# Swaps in a minibinder against folylpolyglutamate synthase/dihydrofolate synthase

The target is a bifunctional folylpolyglutamate synthase/dihydrofolate synthase from Alphaproteobacteria, possibly just one domain of it. The site spans a helix, several strands and nearby loops.

Target sequence: MDKSTKILKRLELLHPKKIDLSLKRLKGLLKKLDNPHLKLSPVIHVAGTNGKGSVTSFLRSIFEFSNYKVHTYTSPHLINFNERIRINSKLISNNHLNTLLEECEYYNKAEEITFFEITTAAAFLAFSRIESDIILLETGLGGRFDATNVVENKIMQCYYTNFNGSYEFSWVNN

The binder has 66 residues and meets the site with two helices.

Starting design: DDEEEVDELVKAKEEYLDALFSALGDDSDSDEGRERLRVLKGFIREILRVAVRDIVEYRRRKREEE

Co-folded model of the target and the binder:
């Protein structure tokens, strides 16, 4: 079992025993990390059902074609967790990811936190430390309490559902 | 000015978008598949316009702060 898998399994032990739909746990950790989510390059927040991954992929391709520096946060992964994080178009290295996860674990002080919450914090740490022209931030399970919703200063939030051609588009201005 | 810059940047990206979706449409075997591509393309085009405008504004503000 590689180091990344051992770290992620250790972090899974912090999962809350009761379902508590809240951003408070993640915001608490982010404050201890000096609020990296407030120090991001411009963010497009991609939400929806089927098809949000396609939206993310097409946007990444178009901006990269235009020589933009693009970070992406996506879910789920197929094989390895590092697939979820791209830094300037390259998958995050396992060593870099492990360093970020251990930093988040250290500041979290064994408080309860979900897998998606702490990995979202790790992504924000990486993104806050490495400049880009744009960040594509995909929701996980979605909904009002999705961990990625802690980003309030985003240039756009889009919502895409691929059901019988019924589509909804929206954005949050800051 | 900024709006002329936005128009030029958007045009370039829309041209790439058009080429990409034309190639994908040529490979589609069904009317349903082609309609889904058309709808997705329209959605991406709208996102690009908004995003490019806001990126240009962000870069301008960043330069002024420095």
């Amino acid at each position: 079992m590689d180091k990344s898998t051992k770290i992620l399994k250790r972090l899974e032990l912090l999962h809350p025993k009761k379902i508590d739909l809240s951003l408070k746990r993640l915001k608490g950790l982010l404050k201890k990390l000096d609020n990296p989510h407030l120090k991001l390059s411009p963010v497009i927040h991609v939400a929806g059902t089927n098809g949000k991954g396609s939206v993310t992929s097409f946007l990444r391709s178009i901006f990269e074609f235009s020589n933009y520096k693009v970070h992406t946060y996506t879910s789920p992964h197929l094989i390895n967790f590092n697939e979820r994080i791209r830094i300037n178009s390259k998958l995050i290295s396992n060593n870099h990811l492990n360093t970020l996860l251990e930093e988040c674990e250290y500041y979290n002080k064994a408080e309860e936190i979900t897998f998606f919450e702490i990995t979202t914090a790790a992504a924000f740490l990486a993104f806050s430390r490495i400049e880009s022209d744009i960040i594509l931030l995909e929701t996980g399970l979605g909904g009002r309490f999705d961990a990625t919703n802690v980003v309030e200063n985003k240039i756009m939030q889009c919502y895409y559902t691929n059901f019988n051609g019924s589509y909804e588009f929206s954005w949050v201005n800051n | 000015d900024d709006e002329e810059e936005v128009d030029e940047l958007v045009k370039a990206k829309e041209e790439y978008l058009d080429a990409l979706f034309s190639a994908l449409g040529d490979d589609s075997d069904s009317d349903e598949g082609r309609e889904r591509l058309r709808v997705l393309k329209g959605f991406i085009r709208e996102i690009l316009r908004v995003a490019v405008r806001d990126i240009v504004e962000y870069r301008r503000r960043k330069r002024e702060e420095e």

All structures and changes in binding here are computed rather than measured. Each variant is built on the current lead, initially the starting design, and compared with it. Swapped positions up to 24 lie in binder helix 1, and those from 32 onward in helix 2. Target residues are labelled as such; all others are the binder's.

## R36E, L40I, D54A

R36 grazes target N162, L40 rests against target F58 and Y160, and D54 meets target I155. Probably, these swaps leave the binder binding the target more tightly.

E36 hydrogen-bonds to target Y160 and N162 and makes a backbone hydrogen bond with target Y167. I40 and A54 keep the old partners. The new bonds are a plausible explanation, though no swap is isolated. All three carry forward.

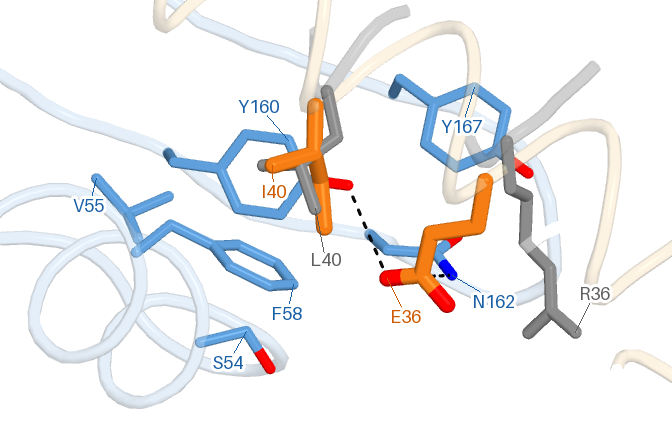
L40I and R36E near target F58, Y160, N162 and Y167, with old side chains gray, new ones orange and target residues blue. Only one of the repeated predictions is pictured each time, with dashes for its possible hydrogen bonds; the text follows the consensus of the predictions, so the two can differ.

## E32L, A51G, Y58R

E32 brushes target Y167, A51 lightly touches a patch including target F63, and Y58 lies on target P42. So here's the deal with this variant: it is predicted to bind much worse.

R58 gains a salt bridge to target E131, but L32 and G51 make little contact, and K13 loses target I62, F63 and S66. Glycine's flexibility may weaken helix 2.

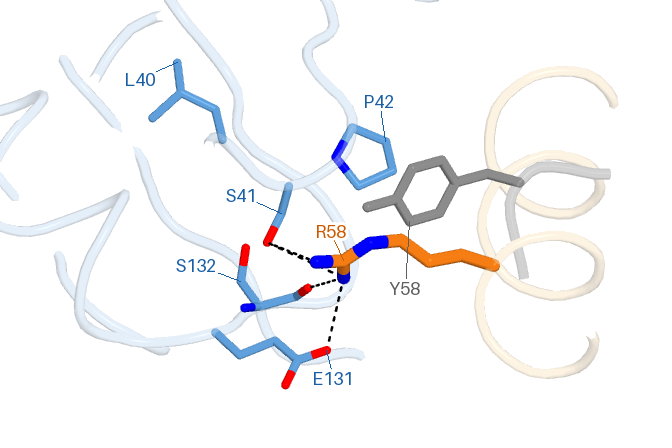
Y58R beside target S41, P42 and E131.

## F43L, I47L, I55M

F43 contacts target V55 and strand residues including C158, Y160 and W171. I47 meets target L59, M156 and W171, and I55 meets target F63, Y68 and I134. With these swaps, predicted affinity falls sharply.

The complex cannot be modelled reliably, so contacts offer no explanation. All three positions remain hydrophobic, suggesting that shape matters too.

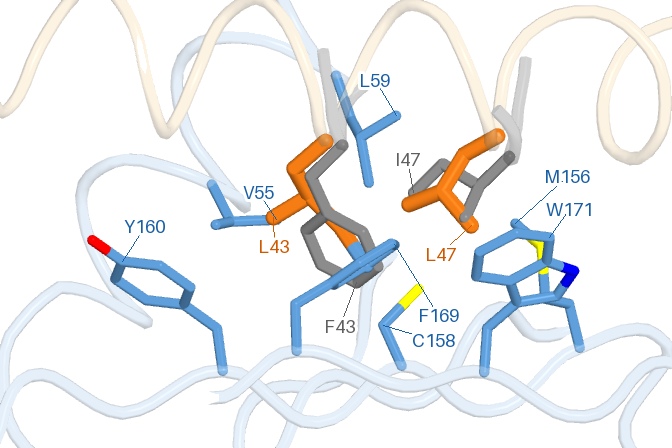
F43L and I47L with target V55, L59, M156 and W171.

## F43Y, I47M, R59A

F43 and I47 lie against the target's helix and strands, while R59 forms a salt bridge with target D133. Assessed in the model, this variant badly underperforms the current lead.

M47 packs broadly, but Y43 retains only target F169, and A59 has no stable partner. A hydroxyl in hydrophobic surroundings and the lost charge pair could both contribute.

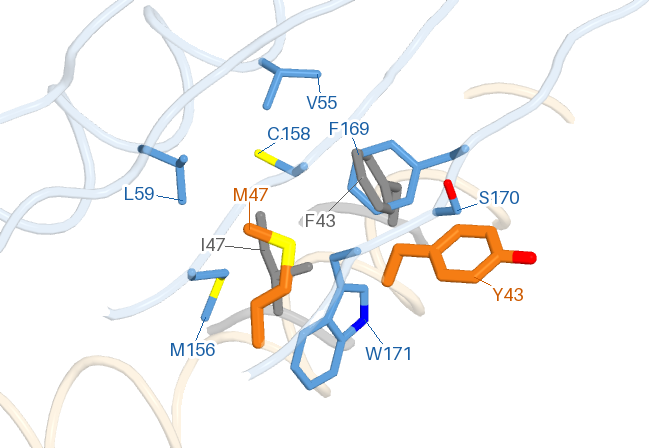
F43Y and I47M among target M156, C158, F169 and W171.

## F43V, I47H, V50H

V50, a turn beyond I47, touches target M156, W171 and N173; F43 and I47 also meet target W171. Probably, these swaps leave the binder binding less tightly.

V43 keeps only target F169, and H47 only target W171. H50 hydrogen-bonds to the backbone of target I155, apparently too little to repay the lost hydrophobic packing.

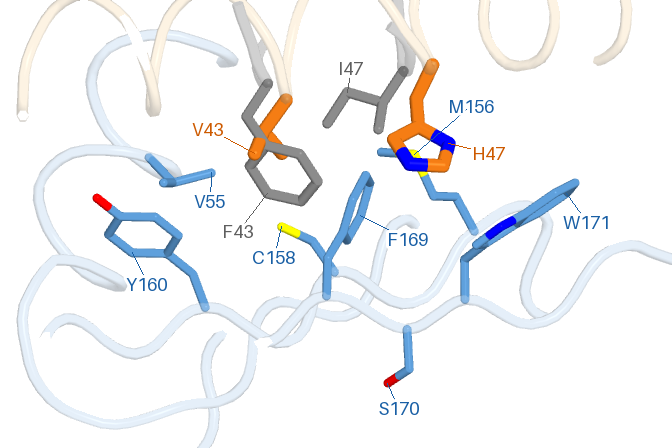
F43V and I47H near target M156, F169 and W171.

## K13A, Y16V, E46P

K13 lies along target I62, F63 and Y68 and hydrogen-bonds to target S66. Y16 touches target I62 and F65 and hydrogen-bonds to target S61, as E46 does to target W171. Here's the deal with this variant: it is expected to bind better.

V16 keeps target I62 and F65, A13 makes little contact, and P46 has no steady partner. Elsewhere, L48 and A51 gain target F63. Smaller side chains, or a proline-induced bend, may let the helices settle differently. This becomes the current lead.

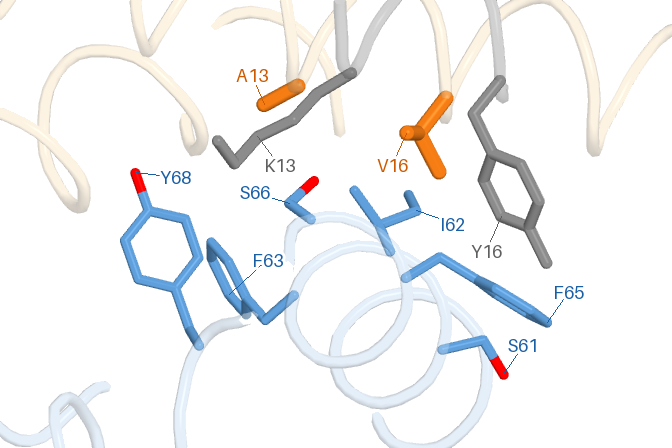
K13A and Y16V along target S61, I62, F65 and S66.

## L9N, L24A, I44V

L9 grazes target Y68, L24 touches target F58, and I44 meets target F58 and L59. With these swaps, computed affinity rises.

N9 stays peripheral, A24 keeps target F58, and V44 keeps target L59. L37 now reaches target F58, while F43 adds target Y159 and a backbone hydrogen bond with target W171. Less bulk may allow a closer fit. All three swaps join the current lead.

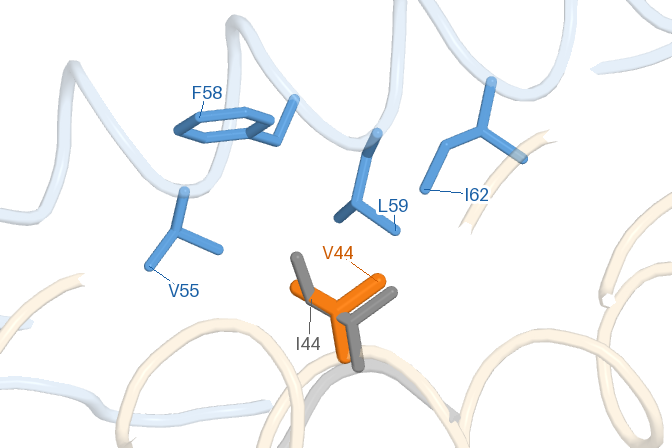
I44V facing target V55, F58, L59 and I62.

## L20A, A24G, Y58E

L20 covers target S61, I62 and F65, A24 touches target F58, and Y58 meets target S41 and P42. On assessment, the modelled binder falls far short of the current lead.

A20 only brushes target I62, G24 loses steady contact, and E58 keeps just target P42. F21 also loses target F58. This trimming probably removes useful hydrophobic surface.

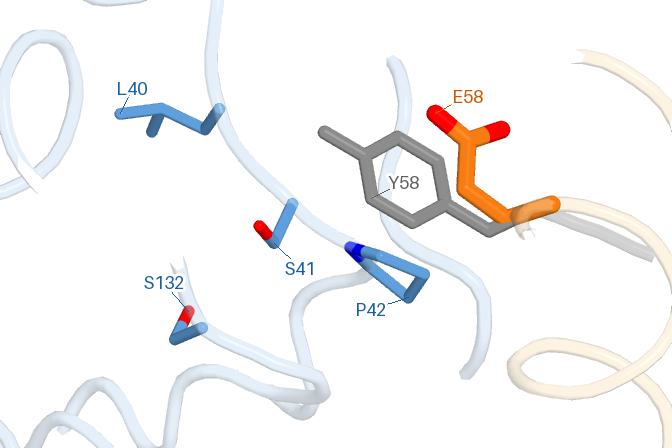
Y58E beside target S41 and P42.

## V39F, I40V, G42K

V39 sits on target Y167 and F169, I40 meets target Y160, and G42 skims target W171. These swaps probably leave the binder holding the target less tightly.

F39 adds target Y160 and E168, V40 keeps its partner, and K42 finds none. F43 loses target V55 and C158, so the added ring may disturb neighbouring packing.

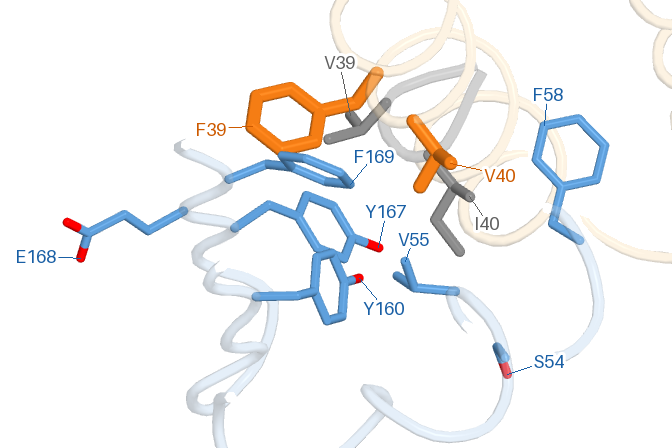
V39F and I40V near target Y160, Y167 and F169.

## V16Q, F21W, I47V

V16 touches target I62 and F65, F21 meets target F58, and I47 reaches target L59, M156, C158 and W171. The deal with this variant: predicted binding is much worse.

W21 keeps target F58, but Q16 loses target I62, and V47 trades target L59 and W171 for F169. Valine may be too short to link the target's helix and strands, and glutamine too polar for its patch.

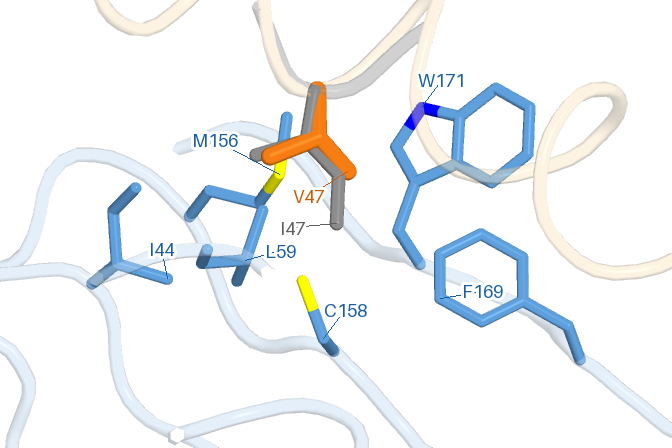
I47V among target L59, M156, C158 and W171.

## I47P, V50I, Y58A

I47 bridges the target's helix and strands, V50 touches target M156, and Y58 covers target S41 and P42. With these swaps, expected affinity falls.

P47 and I50 contact only target M156, and A58 only target P42. Reduced packing is a likely cost, and proline may also distort the helix here.

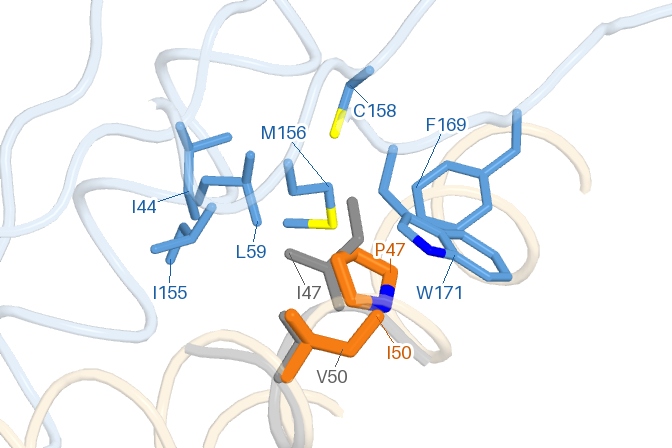
I47P and V50I near target L59, M156 and W171.

## E32W, V52W, R59H

E32 and V52 lightly touch target Y167 and Y68, respectively. R59 rests on target Y68 and pairs with target D133. Assessed computationally, the variant greatly underperforms the current lead.

W32 gains target S54, V55 and Y160, W52 settles on target Y68, and H59 replaces the salt bridge with a hydrogen bond. L20 and A24 lose contacts, suggesting that the large rings shift helix 1.

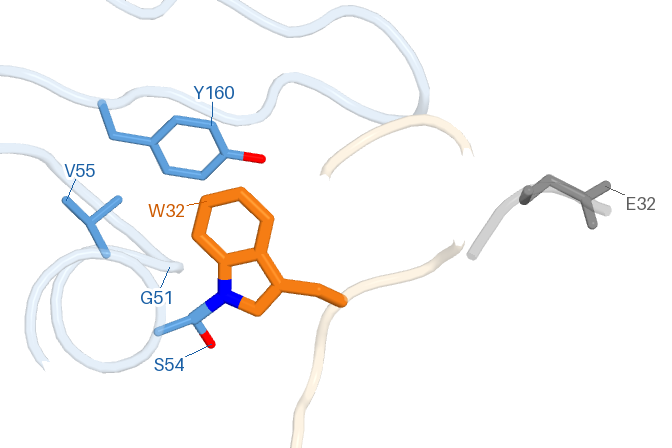
E32W near target S54, V55 and Y160, with the old binder laid onto the new pose.

## E36I, L37F, V50Q

E36 hydrogen-bonds with target N162 and Y167, L37 meets target F58, and V50 meets target M156. Probably, these swaps leave the binder binding far less tightly.

I36 touches target Y160 but makes neither hydrogen bond. F37 keeps target F58, and Q50 adds target N173. Losing the polar anchor may be part of the cost.

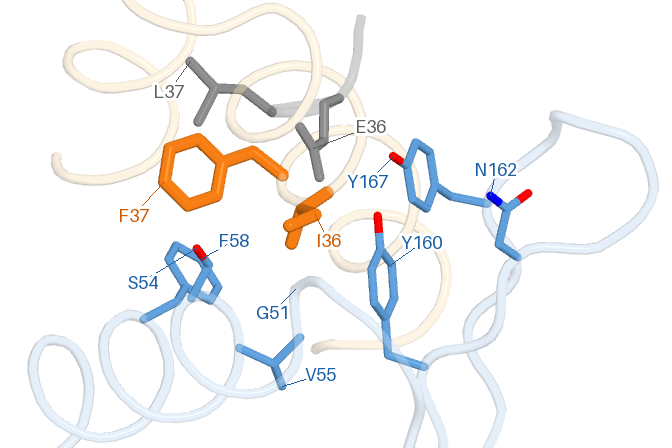
E36I and L37F near target F58, Y160, N162 and Y167.

## L20M, V39L, I47F

L20 lies on target S61, I62 and F65, V39 on target Y167 and F169, and I47 between target L59 and the strands. Here's the deal this time: the variant is predicted to bind much worse.

M20 trades target F65 for F58, L39 merely grazes target F169, and F47 loses target L59 and C158. The replacements seem to have suitable chemistry but ill-fitting shapes.

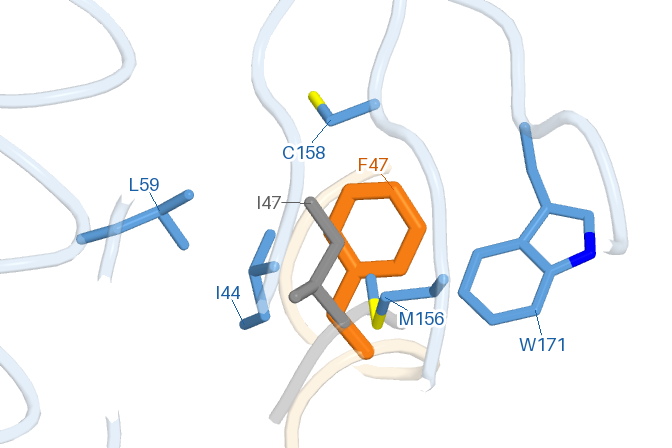
I47F among target L59, M156, C158 and W171.

## V16Y, V39A, L48I

V16 touches target I62 and F65, V39 meets target Y167 and F169, and L48 meets target I62 and F63. With these swaps, modelled affinity falls.

Y16 regains its hydrogen bond to target S61, but L20 moves off target S61, I62 and F65, perhaps crowded by the ring. A39 loses target F169 and I48 loses target F63, which may also matter.

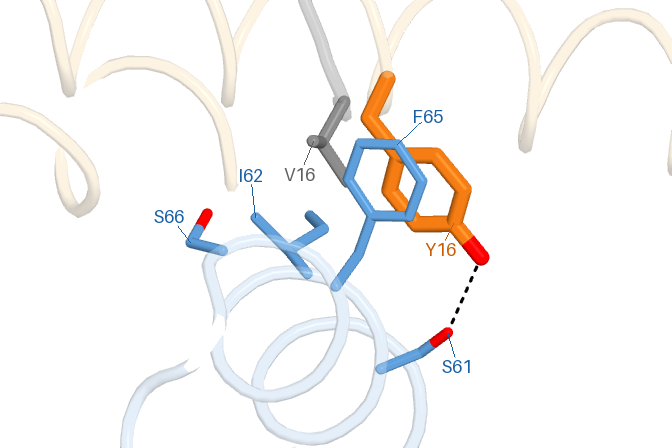
V16Y beside target S61, I62 and F65.

## I55Y, Y58L, R59E

I55 contacts target Y68, D133 and I134, Y58 covers target S41 and P42, and R59 pairs with target D133. Assessed in the model, the binder trails the current lead by a wide margin.

Y55 hydrogen-bonds to target D133 but loses target I134, and L58 keeps only target P42. E59 puts a negative charge beside target D133, where repulsion probably hurts.

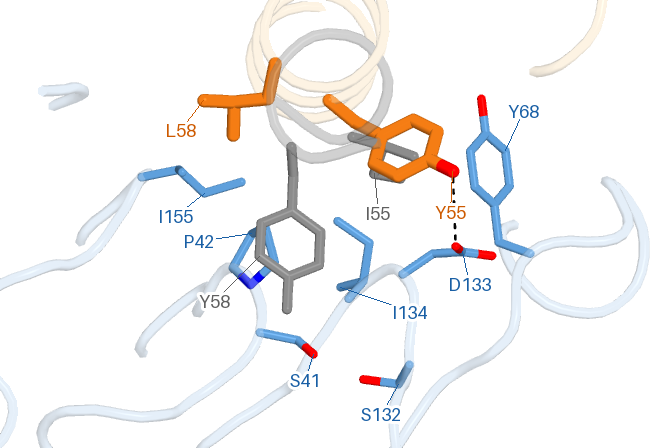
I55Y and Y58L near target P42, Y68, D133 and I134.

## V39A, F43Y, R59K

V39 rests on target Y167 and F169, F43 spans target V55 and the strands, and R59 meets target Y68 and D133. Probably, these swaps loosen the binder's hold.

K59 preserves the salt bridge but loses target Y68, and A39 loses target F169. Y43 hydrogen-bonds to the backbone of target Y159 while losing target Y160 and W171. The new bond apparently cannot offset the missing contacts.

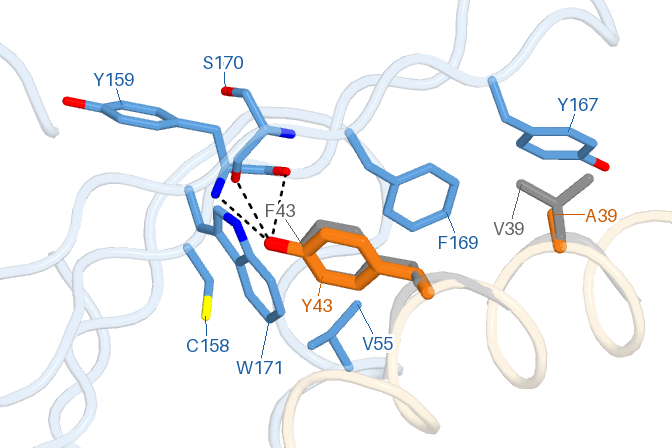
F43Y and V39A near target Y159, Y167, F169 and W171.

## A13G, E35I, R59W

A13 brushes target I62 and S66, E35 grazes target Y167, and R59 holds its salt bridge to target D133. So here's the deal with this variant: its computed binding is far worse.

G13 and I35 remain marginal. W59 lies against target P42, E131 and D133, with a hydrogen bond to the aspartate's backbone but no salt bridge. The lost charge and a more flexible helix 1 are both plausible causes.

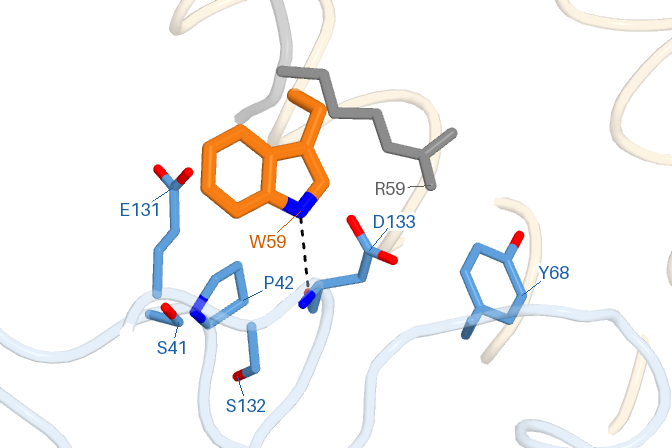
R59W beside target P42, E131 and D133.

## The final design and what the target wants

The best design carries L9N, K13A, Y16V, L24A, R36E, L40I, I44V, E46P and D54A. It is predicted to bind far better than the start, with a confidently modelled interface.

Final sequence: DDEEEVDENVKAAEEVLDALFSAAGDDSDSDEGREELRVIKGFVRPILRVAVRAIVEYRRRKREEE

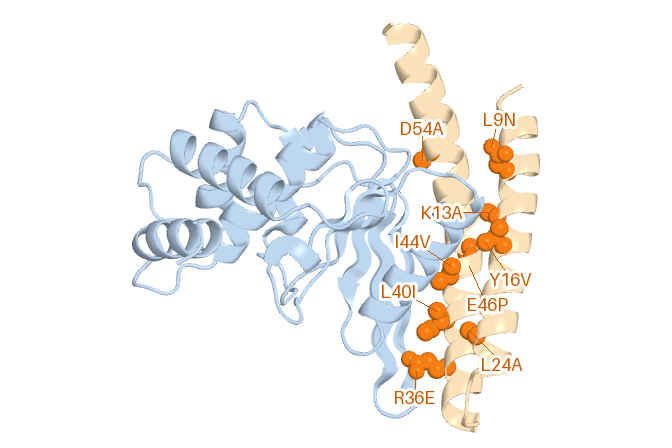
The whole final complex, with the target pale blue, the binder pale orange and side chains that differ from the start as orange spheres.

Because swaps come in groups, preferences at single positions are inferences. At the centre, the predictions favor phenylalanine at 43 and isoleucine at 47, linking target V55 and L59 to strand residues such as M156, C158 and W171. Every variant replacing either fares worse, as does every variant changing the flanking V39 or V50.

Along the target's helix, the predictions favor hydrophobic L20, F21, L37 and L48, with compact V16, A24 and V44 beside them. Toward the ends of helix 2, they favor E36 hydrogen-bonding to target N162, I55 against target I134, Y58 over target P42, and R59 paired with target D133.

They argue against new glycines in the helices, polar groups at 43 and 47, a negative charge near target D133, and large rings that gain local contacts while disturbing existing packing.